The target is a response regulator receiver domain-containing protein from Mesonia.

Target sequence: MKICIIDDDKIYQLLMRKLISKIDANITVKVFCNGEDAFNFYKENTCTSEIILLDINMPKMNGWKFLDNIEEKKFKNSKIYLTTSSIAYSDKEKAKKYSIIEDYLVKPLTKEKIRELIKPYII

Starting binder, a nanobody numbered sequentially along its chain: QLQLVESGGGLVQAGGSLRLSCTASGSSDLMGWFRQGPGKEREFVAVIFVRSGGTYYVDSVKGRFTISRDNAKNTLYLQMNSLKSEDTAVYYCAADDIDSTDPFAYWGKGTRVTVSS

In silico complex, binder last:
């Protein structure tokens, strides 16, 4: 299976790759360091990642702008989770307006949360 | 197997500083600090990658707390400056085992930090 991380924090990306690798070494991780690079890639390519972890707060193209601009059909086989440093009620309510969003999660994801997300794909 | 022992907790005035220590009995490649405040879930504070020295912090402690490691002593540190009452918690050291498939499999018993106003 493949997990895509769209997040501008390089150390967070490294932490997530380490946690995922320890849980299941066969999981491939794809990384984008900002929303704009991810958007441009998926303009021309269908998403092959089963899970996308999308940071809300990124410079230039934030997570909301990314969602507003993508073609949803290219993500048909993907579960998109919004990730944030802290949960705000307004963000929770805004997330409900996007049918493509599976859930929103607080960073960093715990090993227990990661296991929960991947369980349908490795059993 | 891997044993972690925390020390350095105590009572401190708001605006003060403390340095926590955690001695590990074996090798690890990822170590961190977590905390549990009164009536709260245990939360992430900071991690360090032992070989590269890369660090990551929860937003609420950035610029105030510094995680570091003395590889020769197998000891993890958390320097806590500009302490606030919301930093009051039991602080836990955590580590993965280099051979373990379970990240943060090992935990210390914790050291208590109380920040008074």

Every structure and binding outcome described here is computed rather than measured.

## Mutant 1

The binder's Asp96 forms a salt bridge with target Lys22, while its Phe104 rests on target Leu19 and makes a backbone hydrogen bond to Lys111. Does the binder bind better with Asp96Glu and Phe104Tyr?

Prediction: Yes, better, and this mutant becomes the parent sequence. Glu96 pairs with target Lys18 instead, and Tyr104 only grazes Leu15 and Leu19. The binder's Asp29, Val47 and Asp97 lose interactions, so the contacts do not readily explain the gain.

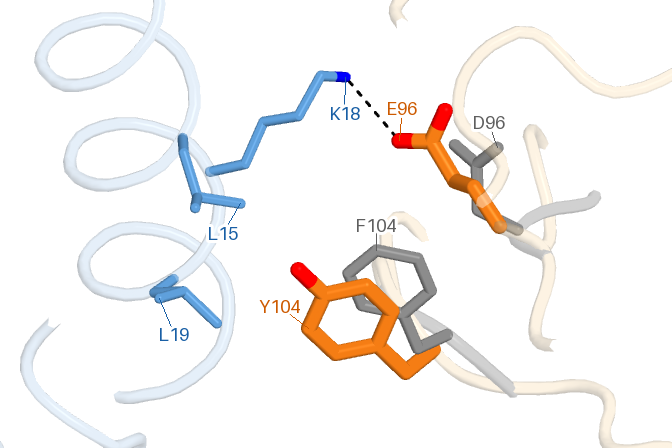
Asp96Glu and Phe104Tyr, with the old side chains in gray overlaid on the new in orange, beside target Leu15, Lys18 and Leu19 in blue. Here and below, any dashes link polar atoms that lie close in one sampled model; only those that persist from model to model count as bonds in the text.

## Mutant 2

The binder's Phe49 lies against target Ile11, Leu14, Leu15 and Lys18. Its Thr101 brushes target Lys22, and its Tyr104 brushes Leu15 and Leu19. If you tried Phe49Asp, Thr101Val and Tyr104Gln, what would you anticipate?

Prediction: A steep decline, with no reliable bound arrangement. A short, charged aspartate probably suits this nonpolar stretch of helix poorly, although the other swaps may contribute.

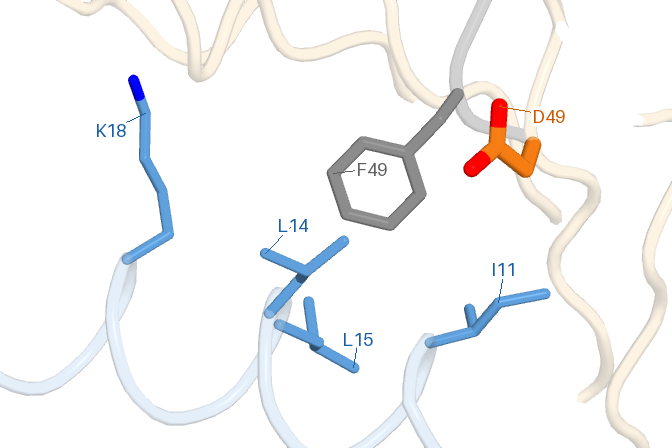
Phe49Asp beside target Ile11, Leu14, Leu15 and Lys18.

## Mutant 3

The binder's Pro103 sits against target Leu19 and Lys22. Does Pro103Leu make this a weaker binder?

Prediction: No, a much stronger one, and the swap joins the parent sequence. Leu103 keeps both contacts and also reaches target Lys18. Target Lys22 gains packing from the binder's Glu96 and a backbone hydrogen bond with its Asp97. Lysine has a hydrocarbon stem beneath its charged tip, and leucine may have just the shape to settle among these stems and target Leu19.

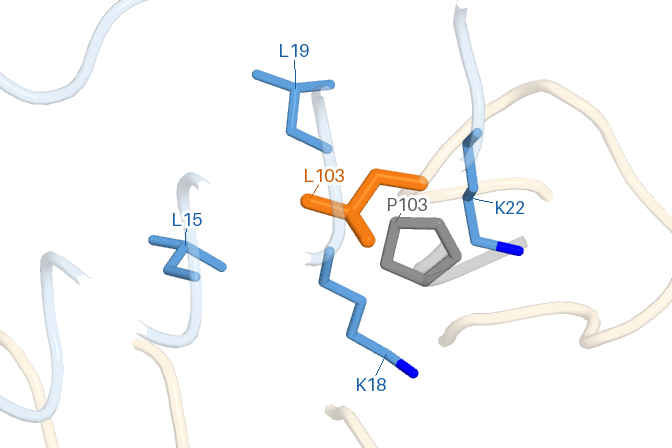
Pro103Leu among target Leu15, Lys18, Leu19 and Lys22.

## Mutant 4

The binder's Val47 just reaches target Leu15, and its Gly54 just reaches target Ile11. What is the net effect of Val47Leu and Gly54Asp?

Prediction: A large net loss in binding. Both contacts become closer, Leu47 with target Leu15 and Asp54 with Ile11, so more contact need not help. Pressing a carboxylate against a nonpolar side chain may be costly, as may losing glycine's flexibility or crowding position 47.

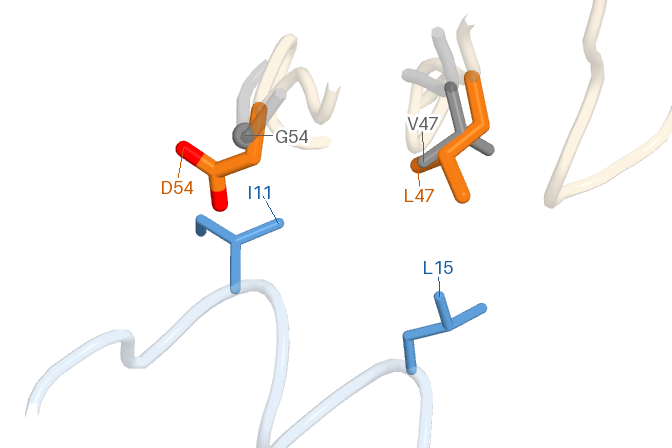
Val47Leu and Gly54Asp next to target Ile11 and Leu15.

## Mutant 5

The binder's Phe49 covers target Ile11, Leu14, Leu15 and Lys18, and its Leu103 meets Lys18, Leu19 and Lys22 on the same helix. Do Phe49Glu and Leu103Ile leave binding unchanged?

Prediction: No, binding drops sharply, and no convincing complex emerges. Replacing an aromatic ring with a charge is the likelier cause. Still, isoleucine branches closer to the backbone than leucine and may not fit the same space.

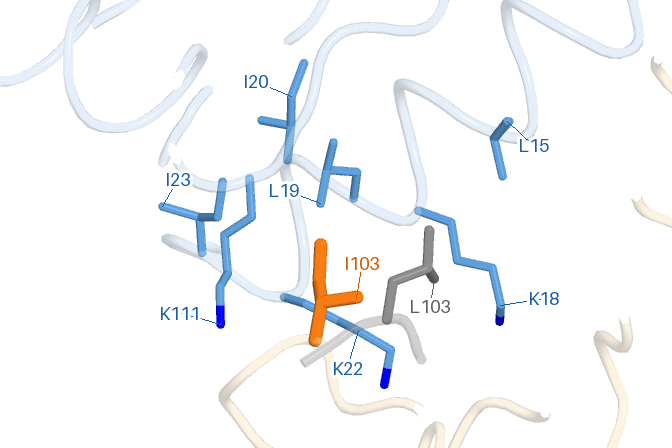
Leu103Ile overlaid on the parent's pose, near target Lys18, Leu19 and Lys22.

## Mutant 6

The binder's Phe49 rests on the patch around target Leu14 and Leu15, while its Glu96 forms salt bridges with target Lys18 and Lys22. Could Phe49Trp and Glu96Trp boost affinity?

Prediction: No, they likely reduce it greatly, and the binder's placement becomes uncertain. Tryptophan keeps position 49 aromatic but may be too bulky there, and at position 96 it cannot form salt bridges. Either swap could be responsible.

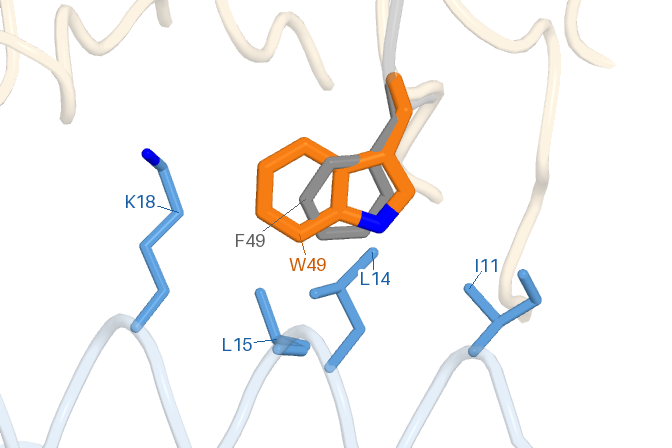
Phe49Trp overlaid on the parent's pose, with target Ile11, Leu14, Leu15 and Lys18.

## Mutant 7

The binder's Asp102 forms a salt bridge with target Lys111. Does the binder bind better with Asp102Glu?

Prediction: No, about the same, so the parent sequence keeps aspartate. Glu102 makes the same bridge. Glutamate carries the same charge on a side chain one carbon longer, a difference the flexible lysine can probably absorb.

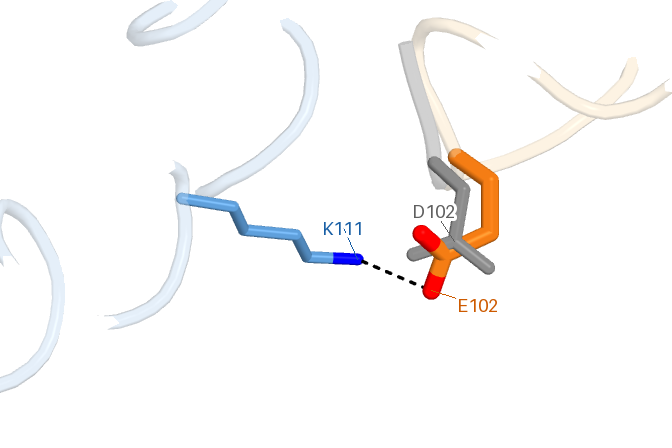
Asp102Glu beside target Lys111.

## Mutant 8

The binder's Leu30 leans on target Leu15, its Phe49 covers that leucine and its neighbors, and its Gly54 skims target Ile11. What would you expect from Leu30Pro, Phe49Ala and Gly54Tyr?

Prediction: A severe decline, leaving no dependable view of the new contacts. Alanine removes the ring that covered the helix, which could be enough. Proline may also distort the binder's backbone, and tyrosine adds bulk where there was no side chain.

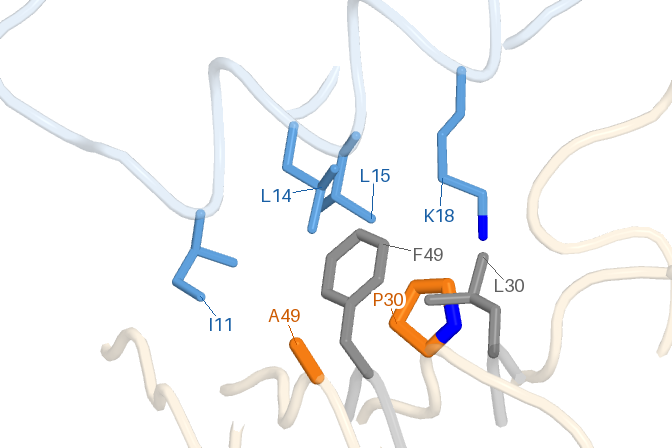
Phe49Ala and Leu30Pro near target Ile11, Leu14, Leu15 and Lys18.

## Mutant 9

The binder's Thr101 makes only glancing contact with target Lys22 and Lys111. Does Thr101Pro weaken binding?

Prediction: No, binding is essentially unchanged, and the swap is not kept. Pro101 touches the same lysines just as lightly. Proline restricts the backbone and removes an amide hydrogen, so tolerating it suggests that this position asks little of its residue.

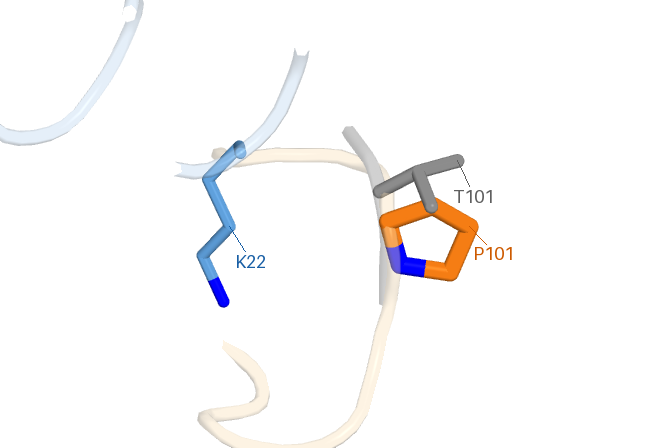
Thr101Pro next to target Lys22.

## Mutant 10

The binder's Thr55 grazes target Ile11, its Ile98 grazes target Lys22, and its Thr101 grazes target Lys22 and Lys111. What is the net effect of Thr55Ile, Ile98Pro and Thr101Lys?

Prediction: A net gain in binding, and all three swaps enter the parent sequence. Pro98 makes a backbone hydrogen bond to target Lys22, while Ile55 and Lys101 remain peripheral. The binder's Glu96 gives up its packing and salt bridge with that lysine. The loop may now present its backbone more favorably, but no single swap can be credited.

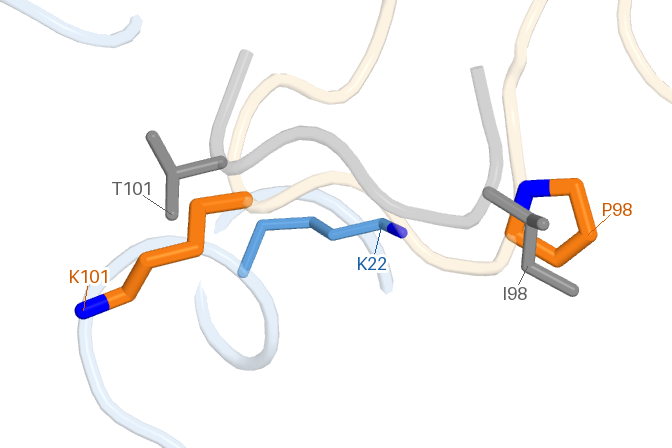
Thr101Lys and Ile98Pro beside target Lys22.

## Mutant 11

The binder's Tyr56 nestles against target Asp9, Tyr12 and Pro108. Does Tyr56Arg leave binding unchanged?

Prediction: No, binding falls steeply, and the binder has no well-defined position on the target. Arginine might seem a good partner for target Asp9, but this lone swap suggests that the site depends on tyrosine's shape. Its broad ring is well suited to lying against proline and other aromatic rings.

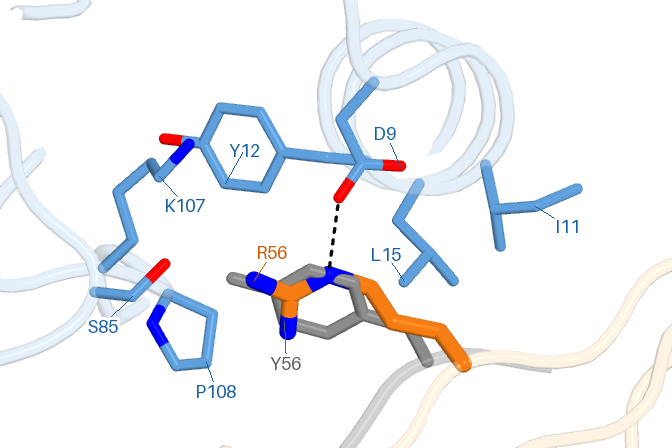
Tyr56Arg among target Asp9, Tyr12, Lys107 and Pro108.

## Mutant 12

The binder's Ile55 lightly touches target Ile11, and its Leu103 fits against target Lys18, Leu19 and Lys22. Could Ile55Leu and Leu103Glu raise affinity?

Prediction: No, they likely lower it a great deal, and the modelled complex is unreliable. The swap at position 55 is conservative, so suspicion falls on Glu103. Despite the nearby positive charges, that site seems to favor nonpolar contact with the target's leucine and lysine stems.

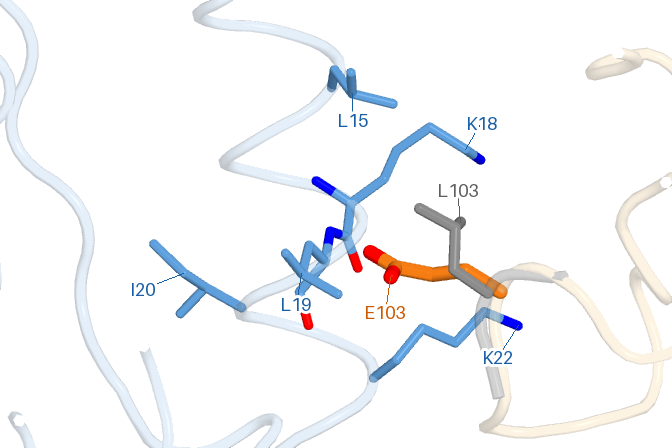
Leu103Glu overlaid on the parent's pose, near target Lys18, Leu19 and Lys22.

## Mutant 13

The binder's Gly54 skims target Ile11, and its Pro98 makes a backbone hydrogen bond to target Lys22. Is binding better with Gly54Tyr and Pro98Trp?

Prediction: No, far worse, with no trustworthy pose to inspect. Both swaps put large rings in place of residues with unusual backbone preferences. Crowding or altered loop shape is plausible at either position.

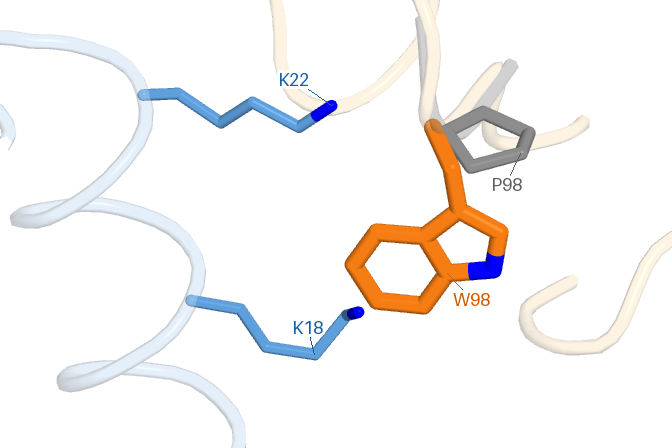
Pro98Trp overlaid on the parent's pose, beside target Lys18 and Lys22.

## Mutant 14

The binder's Asp102 still pairs with target Lys111. If you tried Asp102Gln, what outcome would you anticipate?

Prediction: A large decline, and the binder can no longer be placed with confidence. Glutamine is close in size to the glutamate tolerated in mutant 7, but it is neutral and cannot form a salt bridge. The comparison points to negative charge as the important feature here.

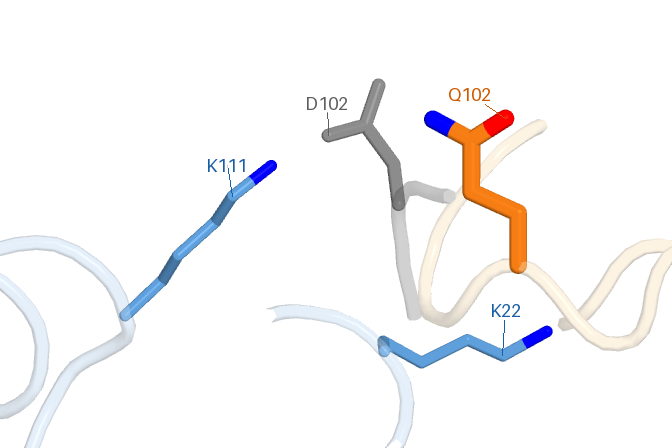
Asp102Gln overlaid on the parent's pose, with target Lys22 and Lys111.

## Mutant 15

The binder's Arg51 has no consistent contact with the target, while its Pro98 hydrogen-bonds through the backbone to target Lys22. Do Arg51Ser and Pro98Glu make a weaker binder?

Prediction: No, binding stays about level, and the parent sequence stands. Ser51 likewise finds no regular partner, and Glu98 keeps the hydrogen bond. That bond evidently does not require proline, since other residues offer the same backbone carbonyl.

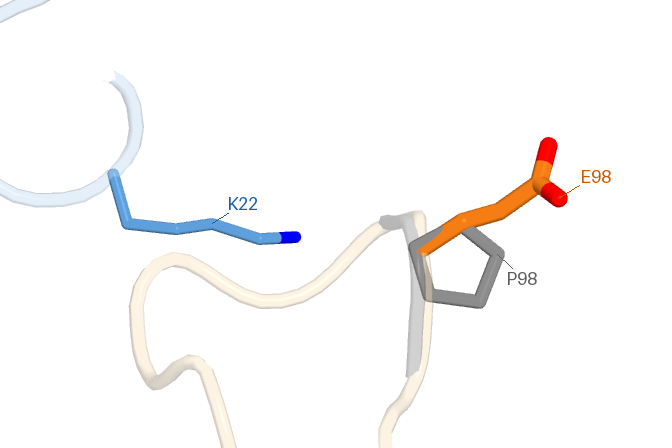
Pro98Glu next to target Lys22.

## Mutant 16

The binder's Gly54 brushes target Ile11, its Lys101 brushes target Lys22 and Lys111, and its Asp102 bridges to the latter. What is the net effect of Gly54Tyr, Lys101Glu and Asp102Glu?

Prediction: A heavy net loss in binding. Tyr54 lies against target Ile11 and Leu14, Glu101 grazes only Lys22, and Glu102 adds packing to its bridge with Lys111. These contacts do not explain the loss. Tyr54 is a reasonable suspect because every mutant replacing that glycine fares badly, but the charge reversal at position 101 could also matter.

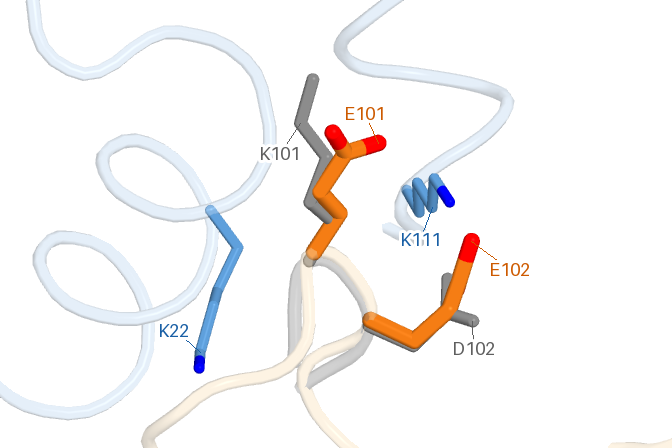
Asp102Glu and Lys101Glu near target Lys22 and Lys111.

## Mutant 17

The binder's Tyr56 rests on target Asp9, Tyr12 and Pro108, its Glu96 pairs with target Lys18, and its Tyr104 just reaches target Leu15. Do Tyr56His, Glu96Tyr and Tyr104Ile leave binding unchanged?

Prediction: No, binding goes far down, and no clear docking arrangement remains. Histidine's smaller ring may fill the site at position 56 poorly, and Tyr96 lacks the charge for a salt bridge. Their effects cannot be separated from that of Ile104.

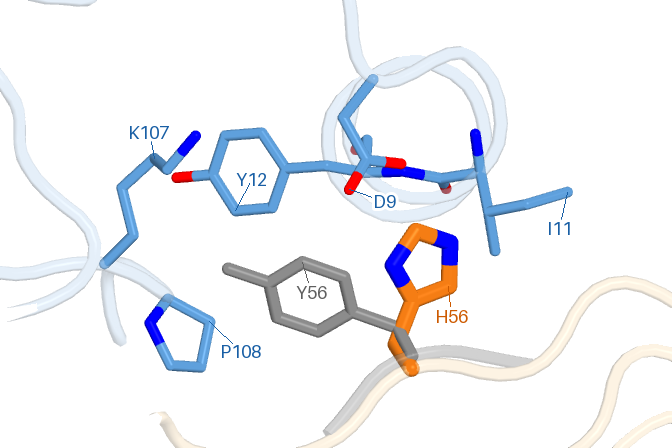
Tyr56His overlaid on the parent's pose, among target Asp9, Tyr12 and Pro108.

## Mutant 18

The binder's Ile55 skims target Ile11, its Asp102 pairs with target Lys111, and its Leu103 contacts target Lys18, Leu19 and Lys22. Could Ile55Leu, Asp102Glu and Leu103Phe boost affinity?

Prediction: No, they likely cut it sharply. Leu55 stays peripheral, and Glu102 keeps the bridge but comes close to the target's negatively charged Glu112. Phe103 extends its contacts to target Leu15, and the binder's Lys101 gains a backbone hydrogen bond to target Lys111. Charge repulsion or an awkward fit of the larger ring may outweigh these additions.

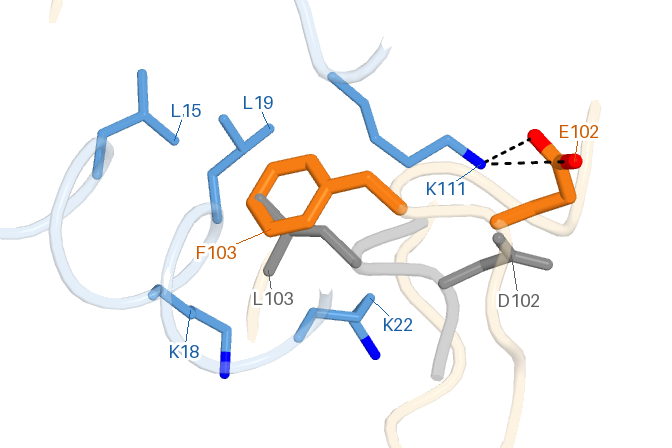
Leu103Phe and Asp102Glu with target Leu15, Lys18, Leu19, Lys22 and Lys111.

## What this target wants

The best design overall is mutant 10, carrying Thr55Ile, Asp96Glu, Ile98Pro, Thr101Lys, Pro103Leu and Phe104Tyr. It is predicted to bind far better than the starting binder, and its interface is modelled with confidence.

Final sequence: QLQLVESGGGLVQAGGSLRLSCTASGSSDLMGWFRQGPGKEREFVAVIFVRSGGIYYVDSVKGRFTISRDNAKNTLYLQMNSLKSEDTAVYYCAAEDPDSKDLYAYWGKGTRVTVSS

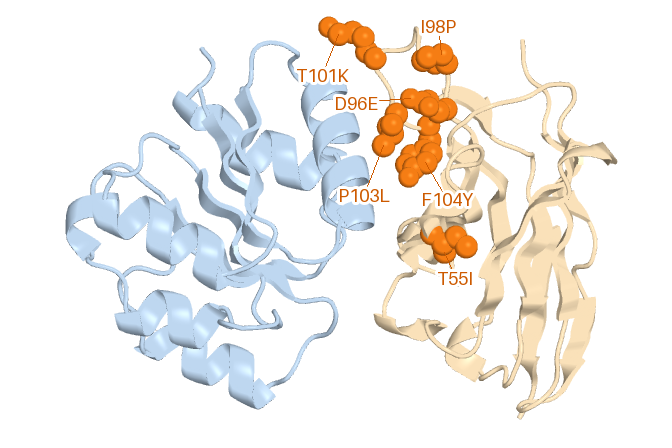
The whole final complex, with the target in pale blue, the binder in pale orange and the side chains that differ from the start as orange spheres.

The predictions favor well-fitted nonpolar side chains along the target helix from Ile11 to Lys22: phenylalanine at binder position 49 and leucine at 103. Leu103 is supported by a single swap, whereas Phe49 is only ever replaced alongside other residues. They also favor tyrosine at binder position 56, against target Asp9, Tyr12 and Pro108. The binder's Phe44 meets target Leu15 and Pro108, and its Asp59 meets target Ser85, though neither is varied.

Around this core, the predictions favor partners for the target's lysines. Binder position 102 appears to need an acid for Lys111, glutamate at binder position 96 pairs with Lys18, and binder residues 97, 98 and 100 make backbone hydrogen bonds to Lys22. Binder positions 51, 98 and 101 tolerate some variation.

The predictions argue against neutralizing position 102 or replacing Tyr56 and, on evidence from combined swaps, against charge or extra bulk at positions 49, 54 and 103. Added contacts alone are a poor guide, since several mutants gain them and are still predicted to bind far worse.